The target is a MoaD/ThiS family protein from the TACK group.

Target sequence: MKEIKVRIYPDLKNVMVIEVNTLSVKEVLETLKDVLKLQGQYVIVKNGKILGDEEYISNHDEITLVPVIEGG

Starting nanobody, numbered sequentially along the chain: QVQLVESGGGSVQAGGSLRLSCVASGDISSVDTMGWFRQAPGKEREGVAALNTDSGIKYYADSVKGRFTVSLDNAKNTVYLQMNSLKPEDTALYYCAADGKDSNFVYRAESVSYWGQGTQVTVSA

Predicted complex (target, then binder):
Amino acid sequence: MKEIKVRIYPDLKNVMVIEVNTLSVKEVLETLKDVLKLQGQYVIVKNGKILGDEEYISNHDEITLVPVIEGG
Amino acid sequence: QVQLVESGGGSVQAGGSLRLSCVASGDISSVDTMGWFRQAPGKEREGVAALNTDSGIKYYADSVKGRFTVSLDNAKNTVYLQMNSLKPEDTALYYCAADGKDSNFVYRAESVSYWGQGTQVTVSA
């Protein structure tokens, strides 16, 4: 079993631990958008850097979901 | 149109265990996520644990991971919170919570569609 710690911008004080089957950024984003019912586009930020879809998260990593603002 | 009834609260010593139960009734097919929040006196209500009913994916507050387990018995429409290695800081009123498919964010109290009445958990040193 794999798990990650997740915050959702702008609520950075609340950290949830989510059990996941994969550590692929693309698949984690898809999973979190579905189960957390996030509308719109999000990126994963780790240590102040946006992670690309082809990257991987490590087990027990802490990440932040940050919405991408469209139209701008 | 979903009713949630909690049970299983009580008093225990630090290091002890309790199991909370929450029976859901009504339009349960509209429920996407079930879980538990807690509120200590003078604090904001905070998420403890939840699970998505379709995928089975579970979420935990960082402070309870490894000690608490959320689970669902679909046949009984009952969500459980197994609380092990209890600490005095776990003392709170525990609420069962359910969220519909039209909610934006399941882990925040503001997004919760249905609340139970709460069951008290008291952990003495």
């Amino acid at each position: 079993m794999k798990e990650i710690k997740v915050r959702i911008y702008p609520d950075l004080k609340n950290v949830m631990v989510i059990e996941v089957n994969t550590l692929s950024v693309k698949e984690v984003l898809e999973t979190l958008k579905d189960v957390l019912k996030l509308q719109g586009q999000y990126v994963i930020v780790k240590n102040g850097k946006i992670l690309g879809d082809e990257e991987y998260i490590s087990n027990h990593d802490e990440i932040t979901l940050v919405p991408v603002i469209e139209g701008g | 149109q979903v009713q949630l009834v909690e049970s299983g609260g009580g008093s225990v010593q630090a290091g002890g265990s309790l199991r909370l139960s929450c029976v859901a009734s009504g339009d349960i097919s509209s429920v996407d996520t079930m879980g538990w929040f807690r509120q200590a006196p003078g604090k904001e209500r905070e998420g403890v644990a939840a699970l998505n009913t379709d995928s089975g994916i579970k979420y935990y507050a960082d402070s309870v991971k490894g000690r608490f387990t959320v689970s669902l018995d679909n046949a009984k429409n009952t969500v459980y919170l197994q609380m092990n290695s209890l600490k005095p800081e776990d003392t709170a009123l525990y609420y069962c919570a359910a969220d519909g498919k039209d909610s934006n964010f399941v882990y925040r109290a503001e997004s919760v569609s249905y609340w139970g009445q709460g069951t008290q958990v008291t952990v003495s040193a």

All structures and binding effects described here were predicted by computer, and none was measured in a laboratory.

The first step was D99K, in the nanobody's CDR3, where the aspartate formed a salt bridge with the target's K37. The mutation was disfavored by the calculation, and no reliable pose emerged. Swapping a negative charge for a positive one beside a lysine probably turned attraction into repulsion. The starting design remained the parent sequence.

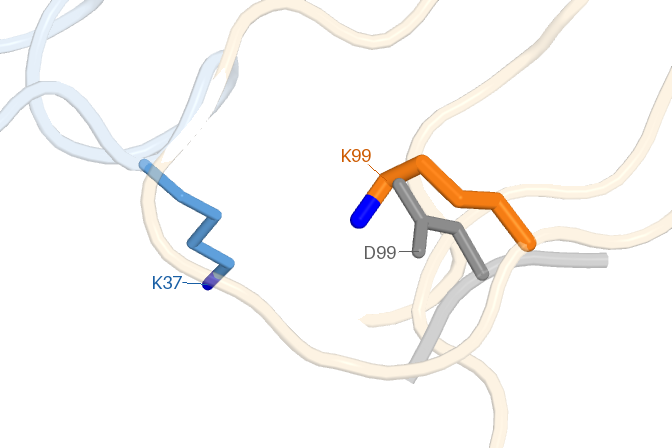
D99K beside target K37, with the old side chain in gray, the new one in orange and target residues in blue. Only one of the repeated predictions is pictured each time, with dashes for its possible hydrogen bonds; only those that persist from model to model count as bonds in the text.

Next came S55R+N104G. In CDR2, S55 only grazed target V35, while N104 in CDR3 brushed target L36 and K37. The pair came out ahead in the prediction and became the parent sequence. R55 lay against T31, D34 and V35 on the target's helix, with a hydrogen bond to T31 and a salt bridge to D34. Binder I57 also reached T31, while G104 made little contact. Arginine's reach and charge offer a plausible explanation, though neither mutation was tested alone.

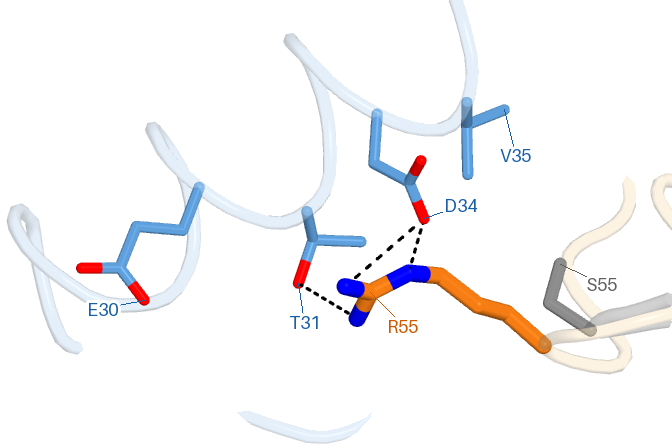
S55R with target E30, T31, D34 and V35.

V106P+Y107W changed two CDR3 neighbors. V106 had no consistent contact with the target, and Y107 rested on target M16. The result was a predicted gain, and both mutations were carried forward. P106 now packed against target L36, and W107 kept the M16 contact while adding a hydrogen bond to target N14. Binder S103 gained a hydrogen bond to target K37. Proline may have stiffened the loop while tryptophan offered a broader surface, but their contributions cannot be separated.

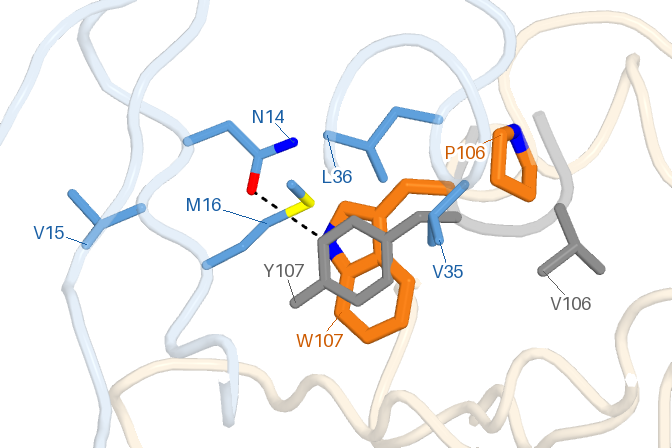
V106P+Y107W with target N14, V15, M16, V35 and L36.

Y59H altered a CDR2 tyrosine that sat against the target's I18, V35 and L36. The calculation strongly disfavored it, so the tyrosine stayed. The variant had no dependable pose to inspect. Histidine is smaller and more polar, and it probably covered this hydrophobic patch between strand and helix less well.

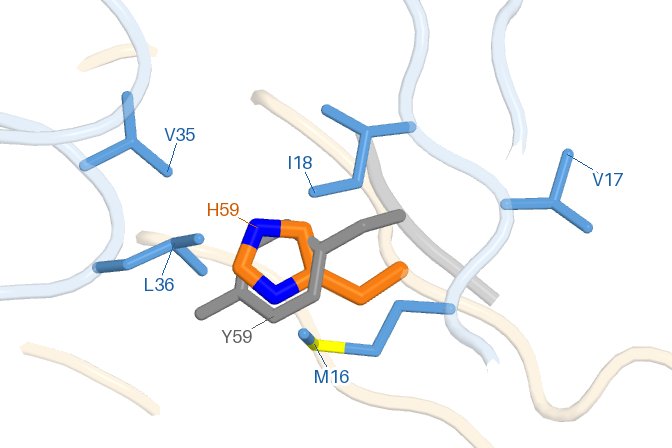
Y59H with target M16, V17, I18, V35 and L36.

In R55T+G104D, the arginine being replaced held target T31 and D34, and the glycine lay at the edge of target K37. This step came out far behind in the prediction and was dropped. T55 only skimmed target D34 and V35, with no hydrogen bond or salt bridge, and D104 hardly met target Q39. Binder N52 also lost its packing on target V35. Threonine seems too short to do the arginine's job, although removing the glycine may have hurt too.

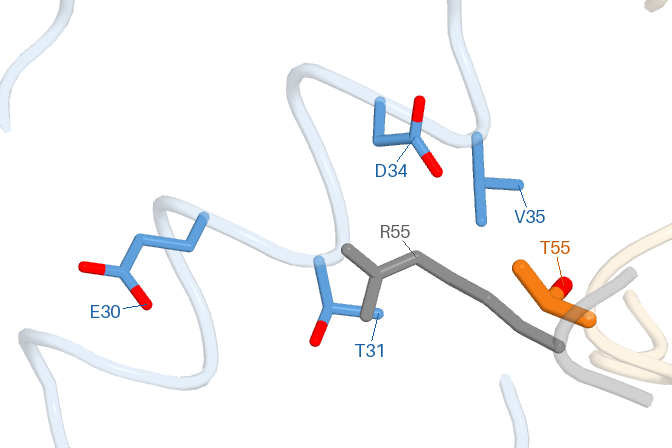
R55T with target E30, T31, D34 and V35.

Y59R returned to the tyrosine covering target I18, V35 and L36. It brought a large predicted loss and was not kept. R59 packed on target M16 instead of those three residues. The nearby framework suffered too: binder D62 lost its packing on target V15 and V17, and binder K65 lost its salt bridge to target E3. A flexible, charged side chain appears to be a poor substitute for an aromatic ring on this patch.

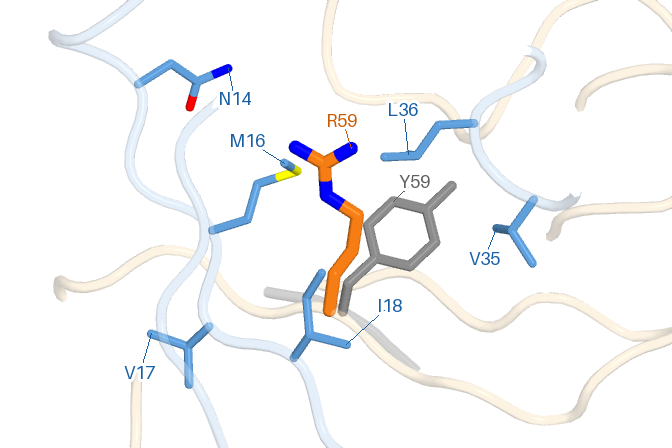
Y59R with target N14, M16, V17, I18, V35 and L36.

The CDR3 mutation S103V replaced a serine that was hydrogen-bonded to target K37. The variant fell far behind in the prediction, leaving the parent sequence unchanged. V103 made only glancing contact with K37. Valine has no hydroxyl group, so the missing bond may have mattered, and its branched side chain may also have suited the loop poorly.

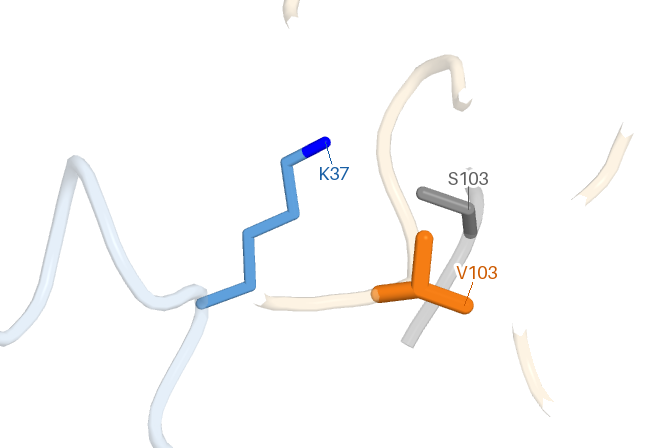
S103V with target K37.

I57K+F105M changed two hydrophobic residues. In CDR2, I57 leaned on target T31 and V35, and in CDR3, F105 touched target I8, M16 and L36. The pair was strongly disfavored by the calculation and set aside. K57 packed on target I18 and V35 and hydrogen-bonded to the backbone of target E19, but binder K58 lost its own backbone bond to E19. M105 retained only I8. Disturbed backbone pairing could explain the result, though either mutation might be responsible.

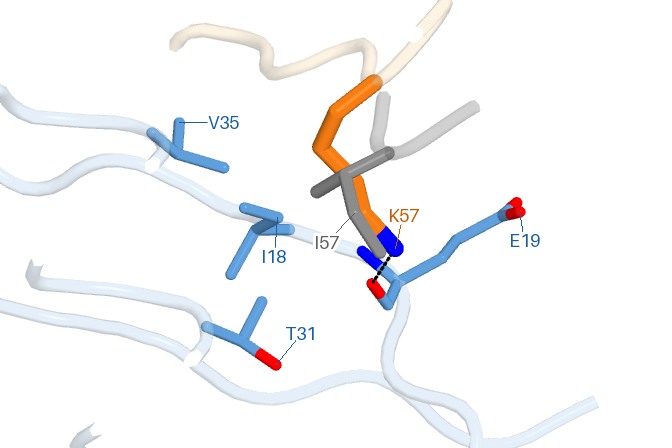
I57K with target I18, E19, T31 and V35.

F105N then changed that phenylalanine alone, with its contacts to target I8, M16 and L36. The prediction put it far ahead, and it became the parent sequence. N105 packed only on L36, binder I57 gained contact with target I18, and binder S103 lost its hydrogen bond to target K37. These contacts do not readily explain the gain. Perhaps the smaller residue let the rest of the nanobody settle more comfortably. The S103 bond, at least, looked dispensable in this setting.

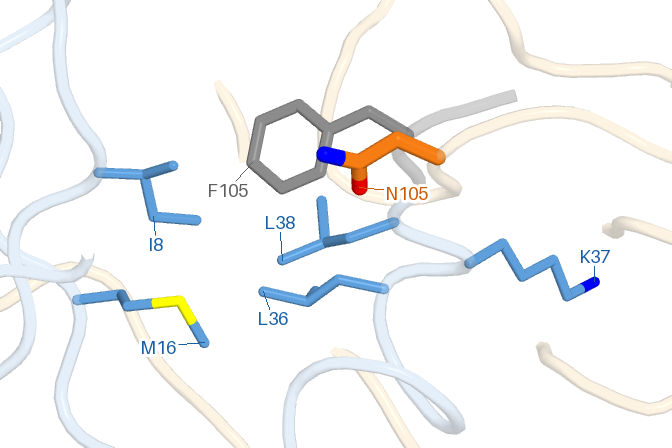
F105N with target I8, M16, L36, K37 and L38.

In CDR1, T33I replaced a threonine that scarcely reached target K37. A large predicted loss followed, and the threonine was retained. I33 only brushed target V35 and K37. Binder D99 and S103 regained their bonds to K37, but binder R55 and I57 both lost contact with target T31. The bulkier side chain may have nudged CDR2 away from the helix.

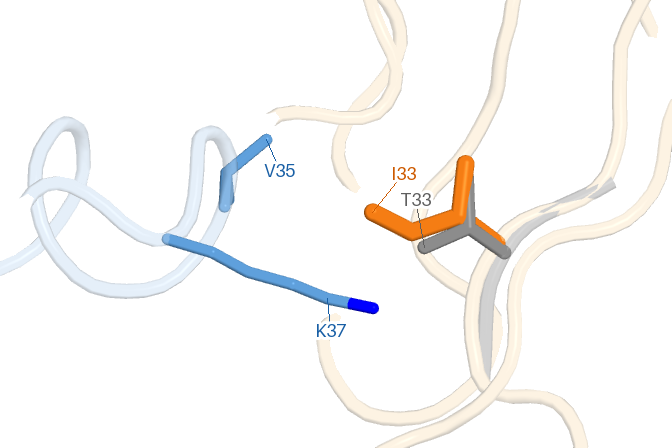
T33I with target V35 and K37.

G100Y placed a ring on a CDR3 glycine whose backbone hydrogen-bonded to target K37. The calculation was indifferent, and the parent sequence stood. Y100 made the same backbone bond and added no other contact. That bond needs no particular side chain, which probably explains why the tyrosine was tolerated without helping.

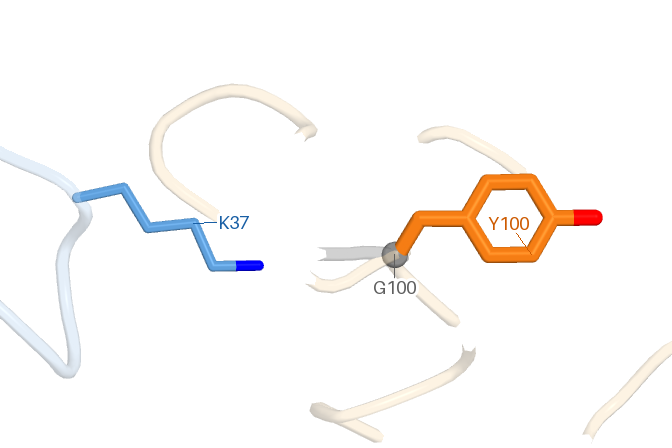
G100Y with target K37.

K58R concerned a CDR2 lysine paired with target E19, backbone to backbone. It came out about level in the prediction and was not adopted. R58 preserved that bond and added packing and a salt bridge with E19, while binder I57 lost contact with target T31. The changes may have canceled, or an exposed salt bridge may simply have been worth little.

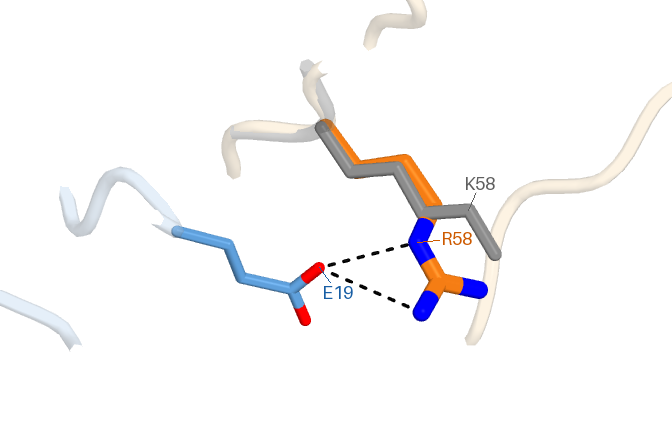
K58R with target E19.

N52W+N105Y exchanged two asparagines for aromatic residues. N52 in CDR2 had packed against target V35, and N105 against target L36. The calculation disfavored the pair by a wide margin, and both asparagines stayed. No trustworthy pose was found. Crowding against the helix is a reasonable guess, but it cannot be pinned on either ring.

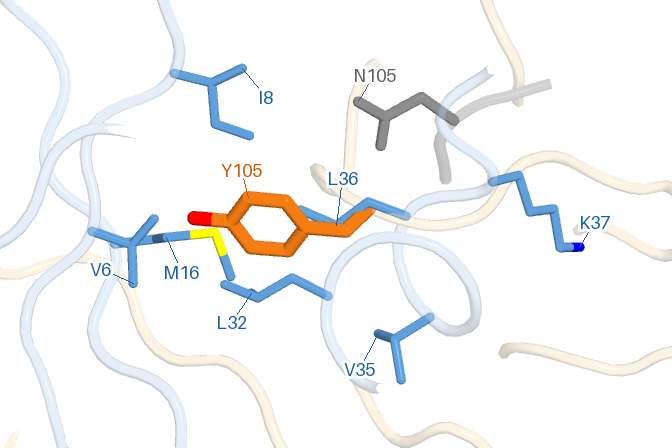
N105Y, overlaid on the parent sequence's pose, with target V6, I8, M16, L32, V35, L36 and K37.

With R55H+I57H, the changes fell on the arginine bonded to target T31 and D34 and the isoleucine touching target I18, T31 and V35. This was a predicted loss, so the parent sequence was kept. H55 barely reached D34. H57 held on to T31 and V35 and bonded to the backbone of target E19, but no longer packed on I18. Binder Y59 also lost target L36. Histidine, shorter than arginine and mostly uncharged, probably could not replace the salt bridge, though both mutations may have contributed.

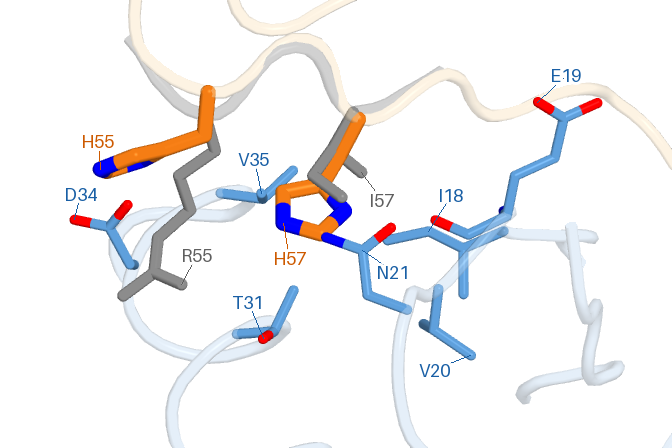
R55H+I57H with target I18, E19, V20, N21, T31, D34 and V35.

Y59D+G100H followed. By now Y59 covered target M16 as well as I18, V35 and L36, and G100 still made its backbone bond to target K37. The variant landed far behind in the prediction and was discarded, having yielded no convincing pose. A short, charged aspartate on a hydrophobic patch is the likelier cause, since position 100 had tolerated tyrosine, but histidine there was never tested alone.

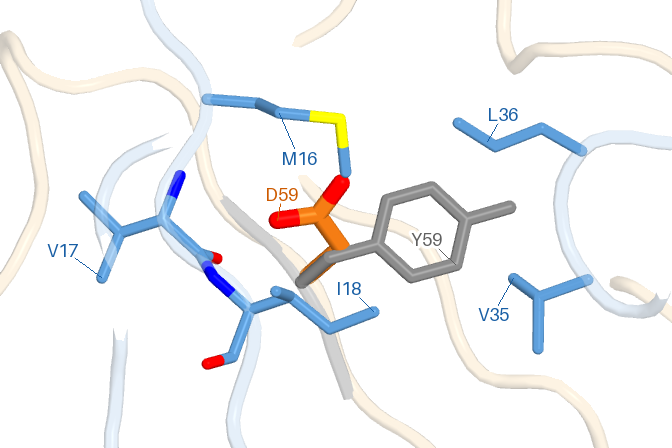
Y59D, overlaid on the parent sequence's pose, with target M16, V17, I18, V35 and L36.

Y59L+G104Y replaced the same tyrosine, spanning target M16, I18, V35 and L36, together with the glycine on the fringe of target K37. The predicted loss was large, and neither mutation was kept. L59 reached only I18 and V35. Y104 packed along target K37, L38 and Q39, while binder N105 traded its packing on target L36 for a backbone bond. Hydrophobic character alone may not suffice at position 59, although the new ring at 104 could also have distorted CDR3.

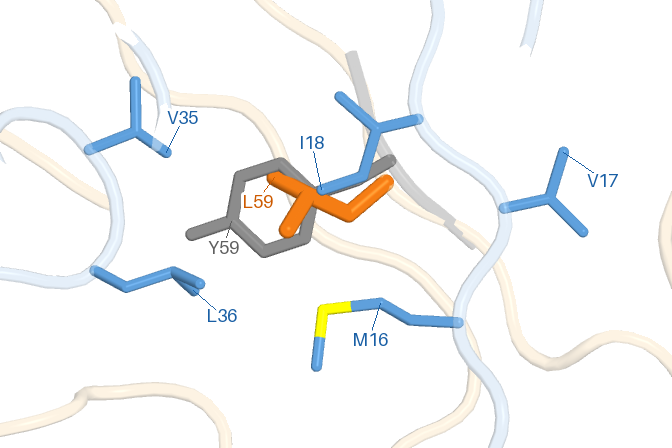
Y59L with target M16, V17, I18, V35 and L36.

N52V+N105K revisited the asparagines resting on target V35 and L36. The pair was heavily disfavored by the calculation and went no further. Without a reliable pose, the cause is uncertain. Lysine would bring a positive charge near target K37, and valine would remove a polar group that may help shape CDR2.

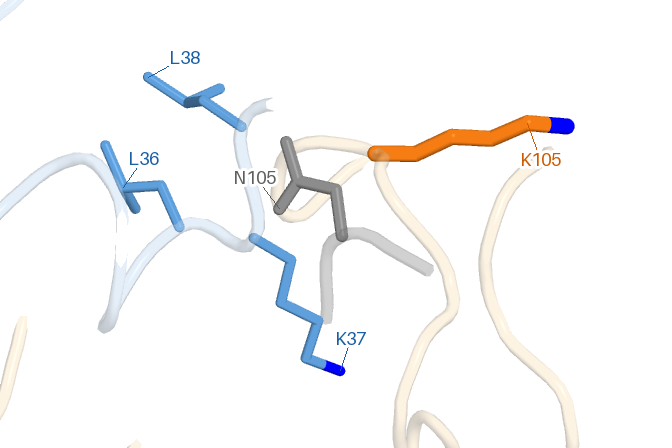
N105K with target L36, K37 and L38.

D99W replaced an aspartate that, in this parent sequence, only grazed target K37. It came out well behind in the prediction, a large loss, and was not carried forward. W99 made no more contact with K37 than the aspartate had. Elsewhere, binder I57 lost target I18, binder Y59 lost target M16, and binder D62 lost a backbone bond to target V15. As with lysine, a larger residue lacking the negative charge fared poorly, here perhaps by shifting the whole pose.

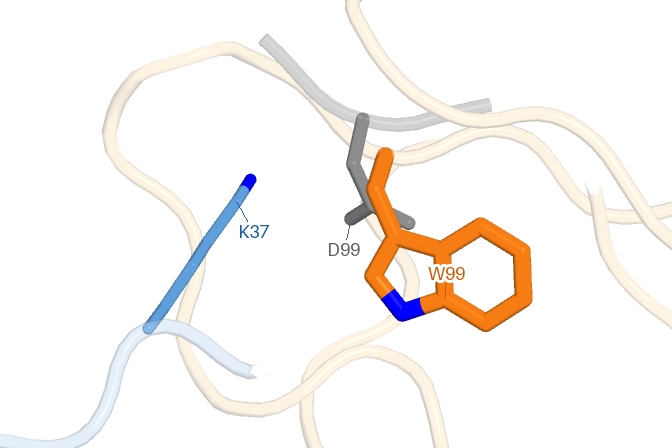
D99W with target K37.

The best design overall carried S55R+N104G+F105N+V106P+Y107W. It came out far ahead of the starting nanobody in the prediction, with a confidently modelled interface.

Final sequence: QVQLVESGGGSVQAGGSLRLSCVASGDISSVDTMGWFRQAPGKEREGVAALNTDRGIKYYADSVKGRFTVSLDNAKNTVYLQMNSLKPEDTALYYCAADGKDSGNPWRAESVSYWGQGTQVTVSA

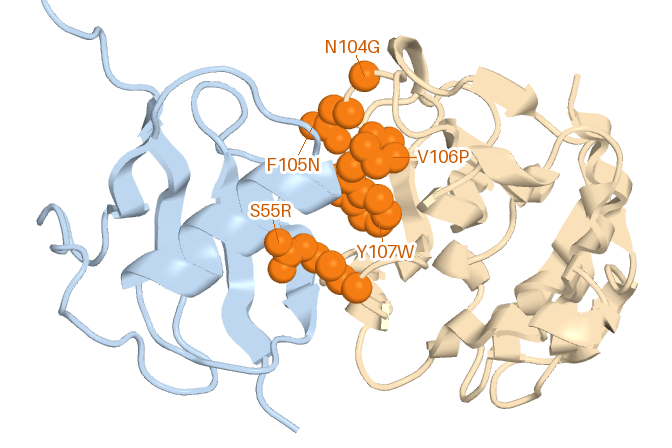
The final complex, with the target in pale blue, the binder in pale orange and side chains that differ from the start as orange spheres.

For this target, the predictions favor a binder that covers the hydrophobic patch formed by M16, I18, V35 and L36. In the nanobody, Y59 spanned all four, and every variant that replaced it fell far behind. Binder I57, P106 and W107 added nonpolar packing around it, with N52 against target V35. At binder position 105, a compact asparagine was favored over phenylalanine even though it touched less.

Around that patch, the favored design paired with the target's strand through backbone bonds from binder K58, Y60 and D62 to target E19, V17 and V15. It also matched the surrounding charges. Binder R55 supplied a long, positive side chain for target D34, binder K65 met target E3 and E19, and binder D62 and D32 met target K5 and K37, respectively. Binder G100 held K37 through its backbone.

The predictions argue against smaller or charged replacements at binder position 59, lysine or tryptophan at 99, and swapping the small polar residues at 33 and 103 for hydrophobic ones. With less certainty, since these mutations came in pairs, they also discourage shortening R55, putting polar residues at 57, or adding bulk at 52, 104 and 105. Extra contacts alone did not ensure a predicted gain, and the favored changes were those that left the central packing and strand pairing intact.